# Side chains at a nanobody's interface with a Lentisphaera sigma factor

The target is a probable extracytoplasmic function alternative sigma factor from Lentisphaera, or possibly one domain of it.

Target sequence: MEHYTRQTLLQKIKDTHSEDSWNEFVKIYRPYIYHVIRSFGVKHDEIEDYVQNTLLVCWKKLPEFNYEPQKGCFRYWLCRVAKSMVCNHGRKFRRRAELDKKIEIPTMLSPEIEEISDREWIDFITKMAWGNIKTNLSENARLSFEALMEGESLDSISERLSIPRNTISVNKKRITQKMLKEIQQLKRELG

Starting nanobody, with residues numbered sequentially along the chain: QGQLVESGGGLVQPGGSLRLSCADAGSISGAYILGWYRQAPGKERELVARITRDGKINYADFVKGRFTISRDNAKSTLYLQMNSLKPEDTAMYYCAKSYTSLGGLFGAYWGQGTRVTVSA

All structures and outcomes here are computed rather than measured, and each shift in binding reflects how a structure prediction model rates the variant's interface.

## CDR3 and the hydrophobic patch

The first variant makes the change F106H in the nanobody's CDR3. In the starting design, F106 rests against the target's T126, F145, T176, M179 and I183. The variant is expected to be a weaker binder, so the starting design remains the parent, the best design so far and the base for the next change. The model cannot place the variant with confidence, which leaves no contacts to inspect. A smaller, more polar ring is probably a poor match for this largely hydrophobic patch.

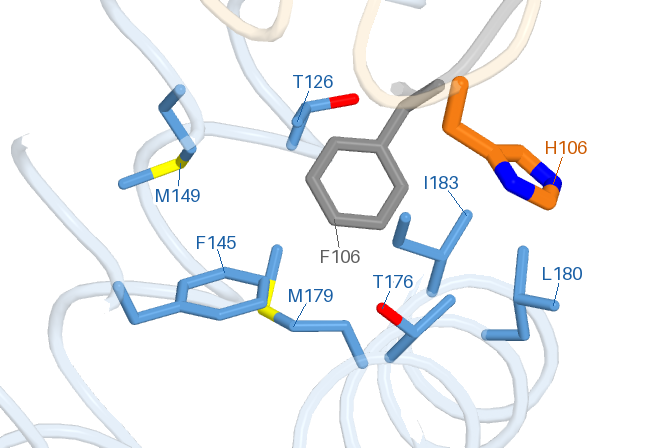
F106H is laid onto the parent's pose near target F145, M179 and I183, with the old side chain in gray, the new one in orange and target residues in blue. Here and below, any dashes link polar atoms that lie close in one sampled model; some don't hold up in repeat predictions, and the text doesn't count them.

Next, T100D and L102F are made together. The binder's T100 hydrogen-bonds to target D123 and touches T126, while its L102 lies against target T126, K127 and M149. Predicted binding is about the same, and the parent is kept. D100 still touches T126 but lacks the hydrogen bond, and F102 adds target W130 to the leucine's contacts. A loss and a gain may cancel, but the pair does not reveal what either change does alone.

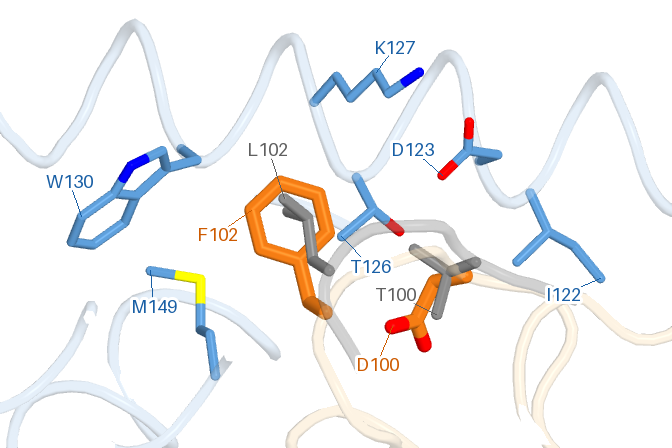
T100D and L102F are shown with target D123, T126, K127, W130 and M149.

F106W puts a larger ring in place of the phenylalanine that meets the target's patch around F145 and M179. This variant is expected to be a stronger binder and becomes the parent. W106 keeps all the old partners and also reaches target M149 and L180, suggesting that it fills the patch more completely. Elsewhere, binder S101 gains a hydrogen bond to target K127, and binder G104 forms a backbone bond with M149. In CDR1, G30 lets go of target R119, and Y32 loses contacts with target E120 and D123.

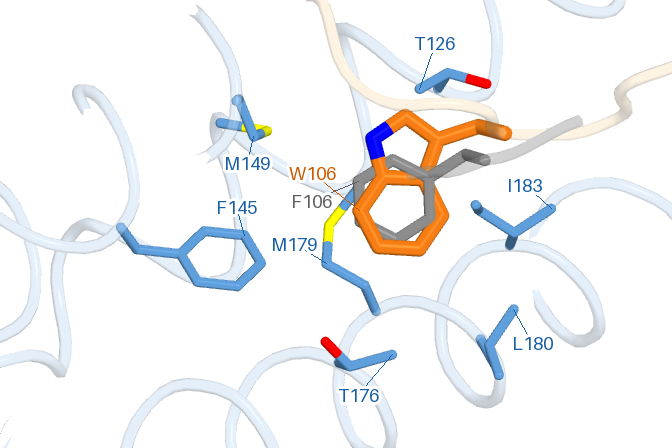
F106W is shown among target T126, F145, M149, T176, M179, L180 and I183.

## The CDR3 residues facing target D123

S101V replaces a serine that hydrogen-bonds to target D123 through both backbone and side chain, and to K127 as well. The prediction is a much weaker binder, and the change is dropped. No reliable pose emerges. Valine has no hydroxyl to make the side-chain bonds, and its branched shape may also crowd the site.

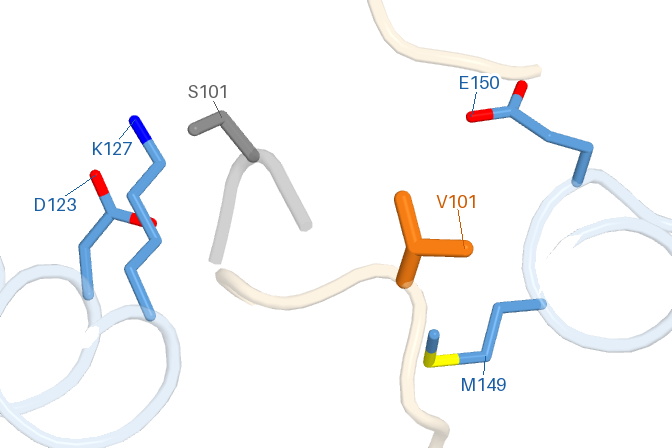
S101V is overlaid on the parent's pose beside target D123, K127, M149 and E150.

S101P exchanges the same serine, with its bonds to target D123 and K127, for proline. This variant too is expected to bind much more weakly, so serine stays. Its placement is uncertain, but chemistry offers a likely reason: proline has neither a hydroxyl nor a backbone NH to donate a hydrogen bond to the aspartate.

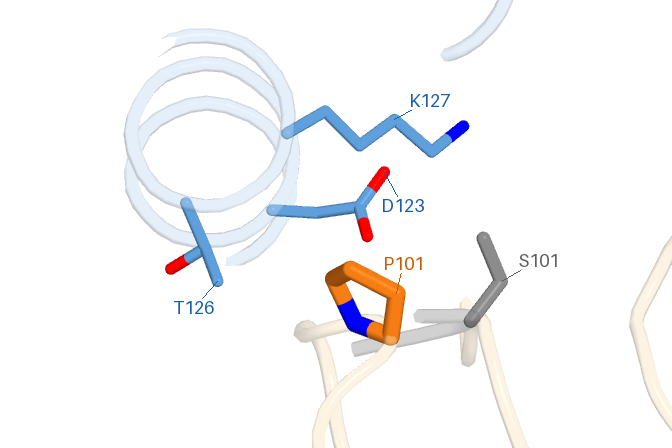
S101P is shown beside target D123, T126 and K127.

One position earlier, T100H replaces the threonine that bonds to target D123 and leans on T126. A weaker binder is expected, and the parent stands. The histidine touches target I122, D123 and T126 without making the hydrogen bond. Binder L102 gains contact with target K127, but the bonds from S101 to K127 and from G104 to target M149 disappear, and binder R53 comes near the like-charged target R119. The bulkier ring may be unsettling its neighbors.

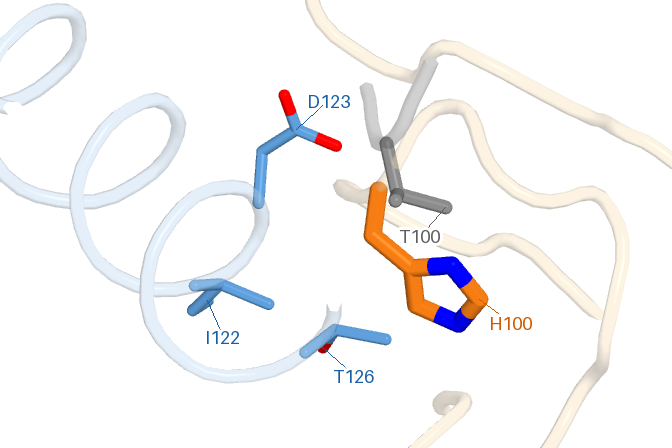
T100H is shown with target I122, D123 and T126.

T100S and S101P together alter adjacent residues that both bond to target D123, with the threonine also touching T126 and the serine bonding to K127. The pair is expected to make a much weaker binder, and neither change is kept. The model finds no dependable pose. Since S101P has a similar effect alone, this variant says little about serine at position 100.

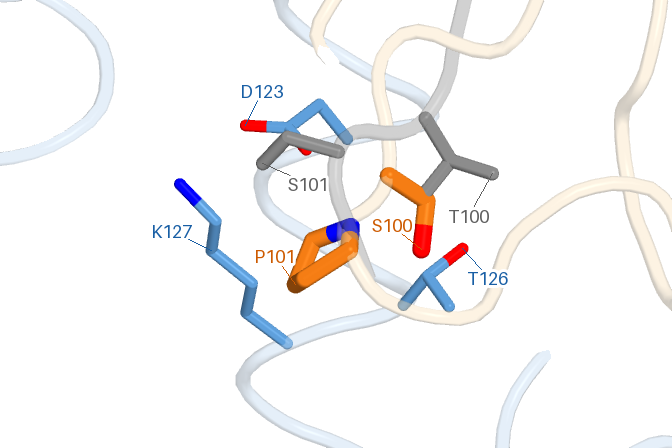
T100S and S101P are shown near target D123, T126 and K127.

## Contacts across the CDR loops

The next variant combines R50G in CDR2 with Y99W in CDR3. In the parent, R50 hydrogen-bonds to the backbone of target M149 and lies along E150 and G151, while Y99 rests on target R119. Binding is predicted to be far weaker, so the parent is unchanged. Without a trustworthy pose, the cause stays open. Removing the arginine side chain, enlarging the aromatic ring, or both could be responsible.

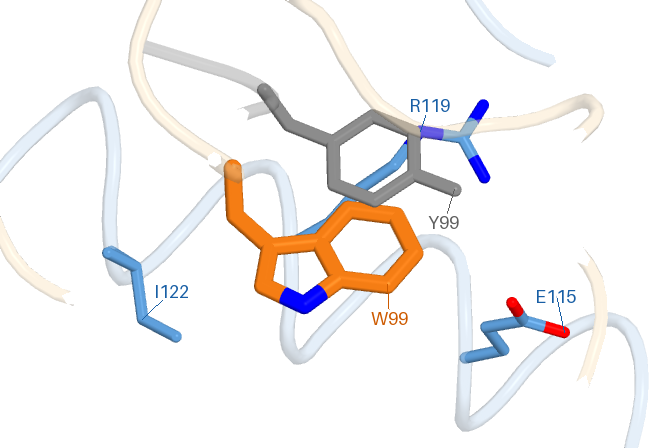
Y99W is shown with target E115, R119 and I122.

T100S now comes with W106F. The threonine contacts target D123 and T126, and the tryptophan spans the hydrophobic patch. This variant is expected to bind about as well as the parent, which is retained. S100 hydrogen-bonds to T126 in place of D123, and F106 loses target T126 and M149. The binder's Y32, Y99 and L102 pick up contacts, while its G104 loses the backbone bond. Because tryptophan outperforms phenylalanine as a single change, the serine may be compensating here, though it is not tested alone.

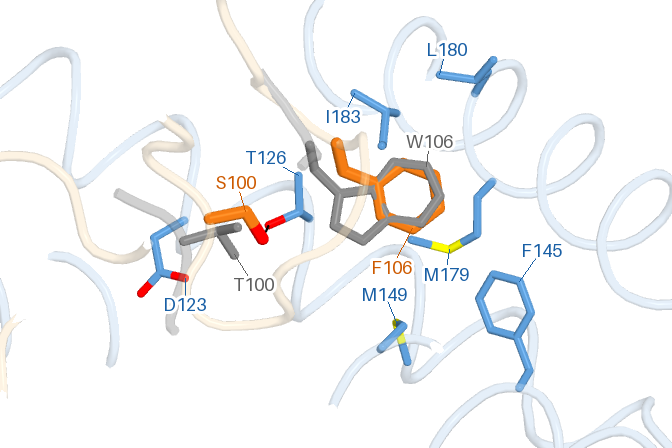
T100S and W106F are shown with target D123, T126, F145, M149 and M179.

Y32K in CDR1 is paired with G104P in CDR3. In this parent Y32 has no consistent contact with the target, and G104 makes its backbone bond to target M149. The result is expected to be a stronger binder, and both changes are carried forward. K32 forms salt bridges with target E120 and D123, while P104 only grazes M149.

The pose also shifts. Framework residue E44 now touches target L154 and forms a salt bridge with R165, and framework L47 makes a backbone bond with target G151. Binder R50 gives up its bond to M149 and its packing against target E150 and G151. A positive charge beside acidic residues is a plausible source of the gain, but this variant cannot separate it from the effect of proline on the loop.

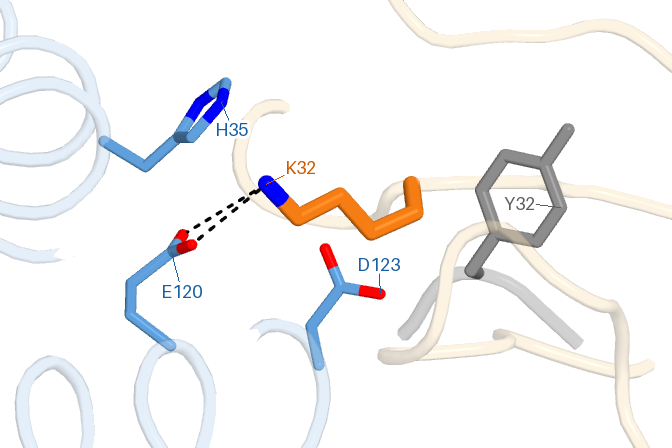
Y32K is shown near target H35, E120 and D123.

## Along the target helix from E120 to W130

K32Y and L102F replace the lysine that pairs with target E120 and D123 and the leucine that now sits against target T126, K127, W130 and M149. A much weaker binder is predicted, and the parent keeps both residues. Y32 touches D123 but cannot form salt bridges, and F102 loses contact with K127. Either loss could contribute.

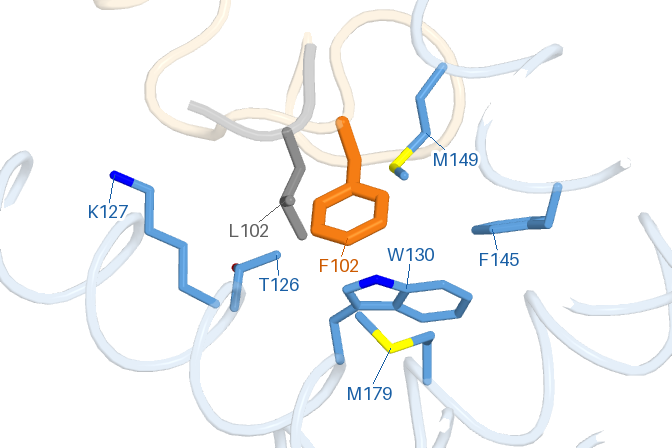
L102F is shown among target T126, K127, W130, F145 and M149.

T100V swaps a hydroxyl for a methyl group on a residue that, in the current pose, only brushes target I122, D123 and T126. The variant is expected to bind more strongly and becomes the new parent. V100 settles against T126, although binder K32 loses its packing against D123 and binder E44 its salt bridge to target R165. The threonine no longer makes a hydrogen bond in this pose, so a nonpolar side chain of the same shape probably suits the spot better.

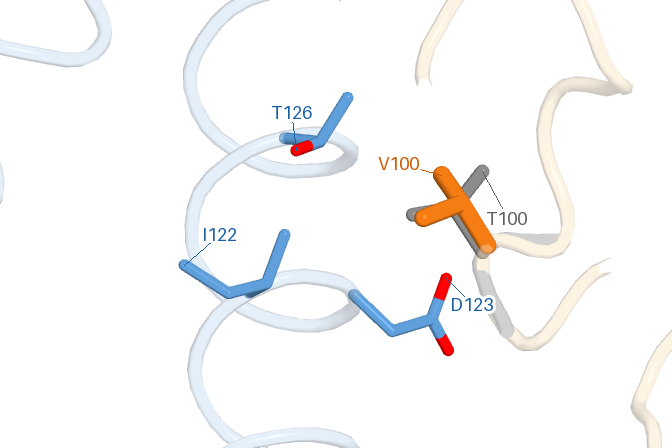
T100V is shown beside target I122, D123 and T126.

L102F is then made alone, at the leucine touching target T126, K127, W130 and M149. It is expected to give a much weaker binder and is not kept. The ring trades K127 for target F145, while binder V100 gains target I122 and binder W106 loses target T176. Phenylalanine may crowd the patch it shares with W106. Its earlier neutral showing alongside T100D, in a design that still has F106, suggests that the cost depends on its surroundings.

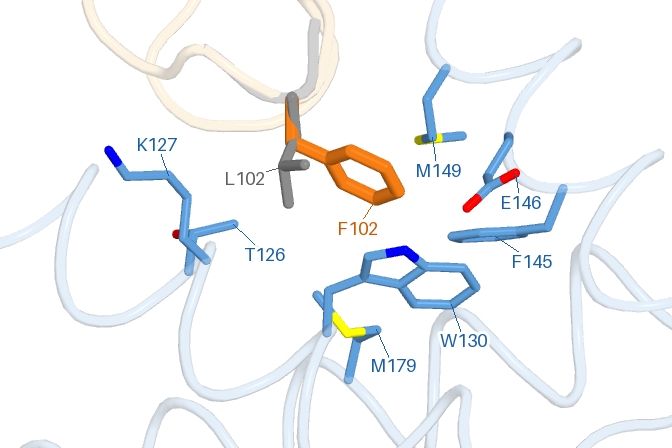
L102F is shown with target T126, K127, W130, F145, E146 and M149.

K32Y by itself replaces the lysine bridging target E120 and D123. Weaker binding is expected, so lysine stays. The tyrosine hydrogen-bonds to both acids, but binder R50 loses a salt bridge with target E150 and binder L105 loses touch with target M149. Neutral hydrogen bonds apparently do not substitute for a positive charge here, which supports a role for Y32K in the earlier paired gain.

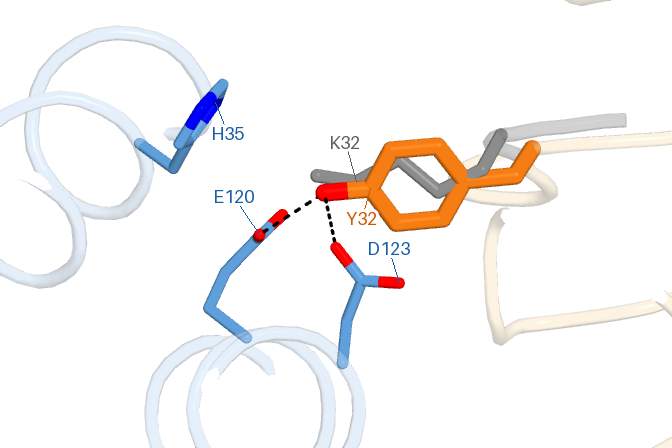
K32Y is shown beside target H35, E120 and D123.

S101F puts an aromatic ring where serine bonds to target D123 through backbone and side chain. This is expected to be a far weaker binder, and the parent holds. F101 keeps the backbone bond and leans on target K127, but the side-chain bond is gone. New salt bridges from binder E44 to target R165 and from binder R53 to target E120 do not make up the difference. Valine, proline and phenylalanine all lack serine's small hydroxyl-bearing side chain, the likely common cause.

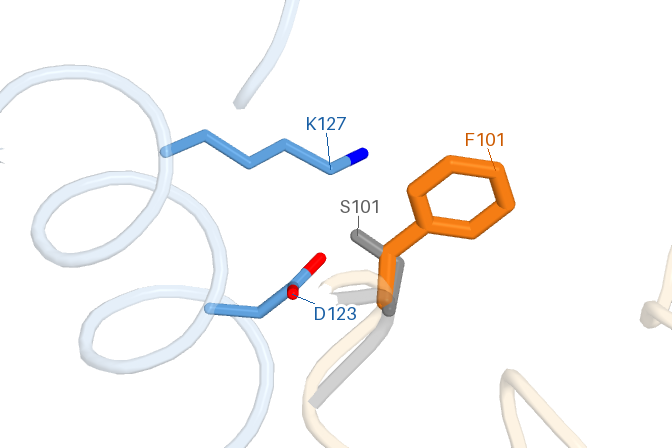
S101F is shown with target D123 and K127.

## The edge of the patch and the CDR2 flank

L105M changes a CDR3 leucine that lies against target F145 and M149. Expected binding is essentially unchanged, and leucine is retained. Methionine preserves both contacts and extends to target L148. Either hydrophobic side chain seems to serve, and an added contact need not bring a predicted gain.

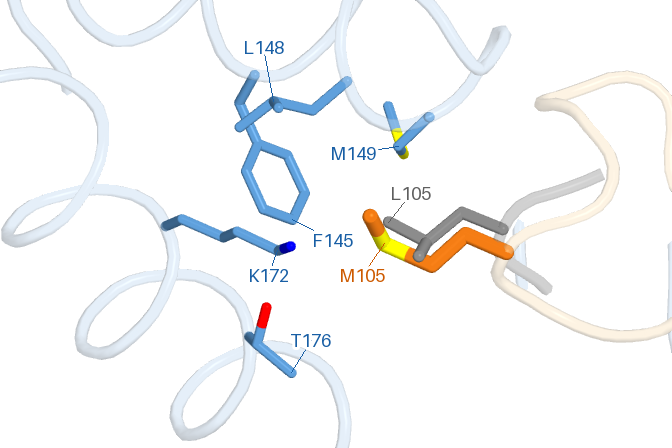
L105M is shown near target F145, L148 and M149.

R53E reverses a charge in CDR2. The arginine hydrogen-bonds to target S39 and the backbone of target R38, while sitting close to R38's positive charge. The variant is expected to be neither a stronger nor a weaker binder, so R53 remains. E53 touches R38 without those hydrogen bonds, binder D54 loses its salt bridge to R38, and binder E44 approaches the like-charged target D155. Relief of one repulsion may be offset by these costs.

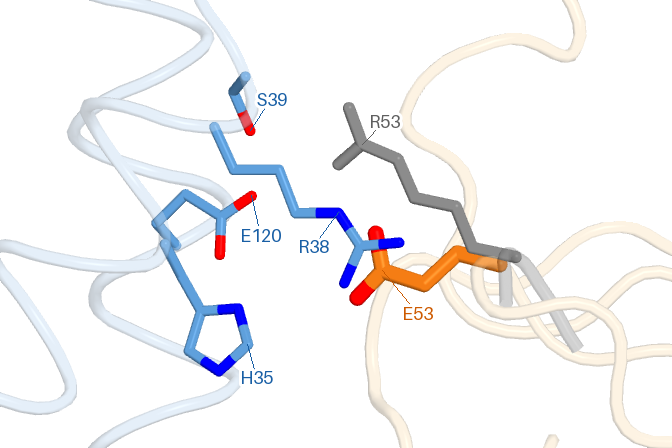
R53E is shown with target H35, R38, S39 and E120.

L102W and L105V enlarge one CDR3 leucine and shrink another. L102 contacts target T126, K127, W130 and M149, and L105 contacts target F145 and M149. The combination is expected to be a much weaker binder and is set aside. W102 leaves T126 and K127 for target F145, E146 and a hydrogen bond to E150, while V105 makes no lasting contact. The pose shifts, breaking the backbone bond from binder L47 to target G151 and the salt bridge from binder D54 to target R38. Too much bulk at 102, too little reach at 105, or both may be the cause.

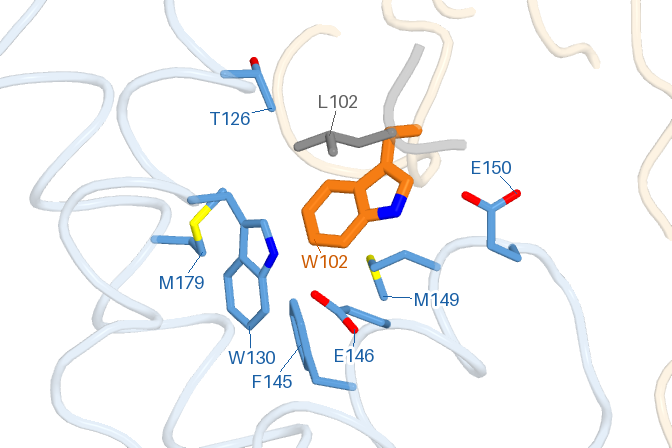
L102W is shown among target W130, F145, E146, M149 and E150.

## The whole interface

The best design carries Y32K, T100V, G104P and F106W. It is expected to be a much stronger binder than the starting nanobody, and its interface is predicted with confidence.

Final nanobody: QGQLVESGGGLVQPGGSLRLSCADAGSISGAKILGWYRQAPGKERELVARITRDGKINYADFVKGRFTISRDNAKSTLYLQMNSLKPEDTAMYYCAKSYVSLGPLWGAYWGQGTRVTVSA

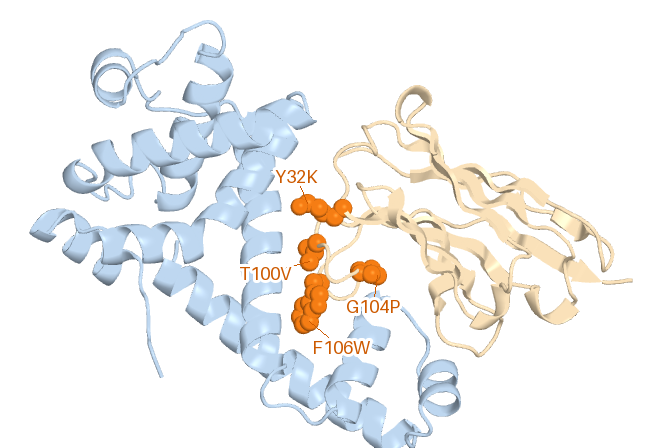
The final complex is shown with the target in pale blue, the binder in pale orange and the side chains that differ from the start as orange spheres.

Against this target, the predictions favor a CDR3 that covers the hydrophobic patch with side chains of well-matched size. Binder position 106 does best with tryptophan, which reaches from target T126 and F145 to L180 and I183. Leucine suits position 102, and either leucine or methionine suits 105. In the final pose, a compact valine at 100 fits against target T126. Proline at 104 is compatible with this arrangement, though its own contribution is untested.

The favored polar contacts center on target D123, with binder S101 supplying hydrogen bonds and binder K32 a positive charge that also reaches target E120. Around this core, the binder's E44, L47 and R50 meet the target stretch from E150 to L154, and its Y99 rests on target R119, but none of these is changed in isolation. Binder position 53 accepts either charge.

The predictions argue against replacing S101, putting histidine at 100 or 106, giving up the charge at 32, or combining R50G with Y99W. Once the rest of this interface is in place, they also disfavor an aromatic ring at 102.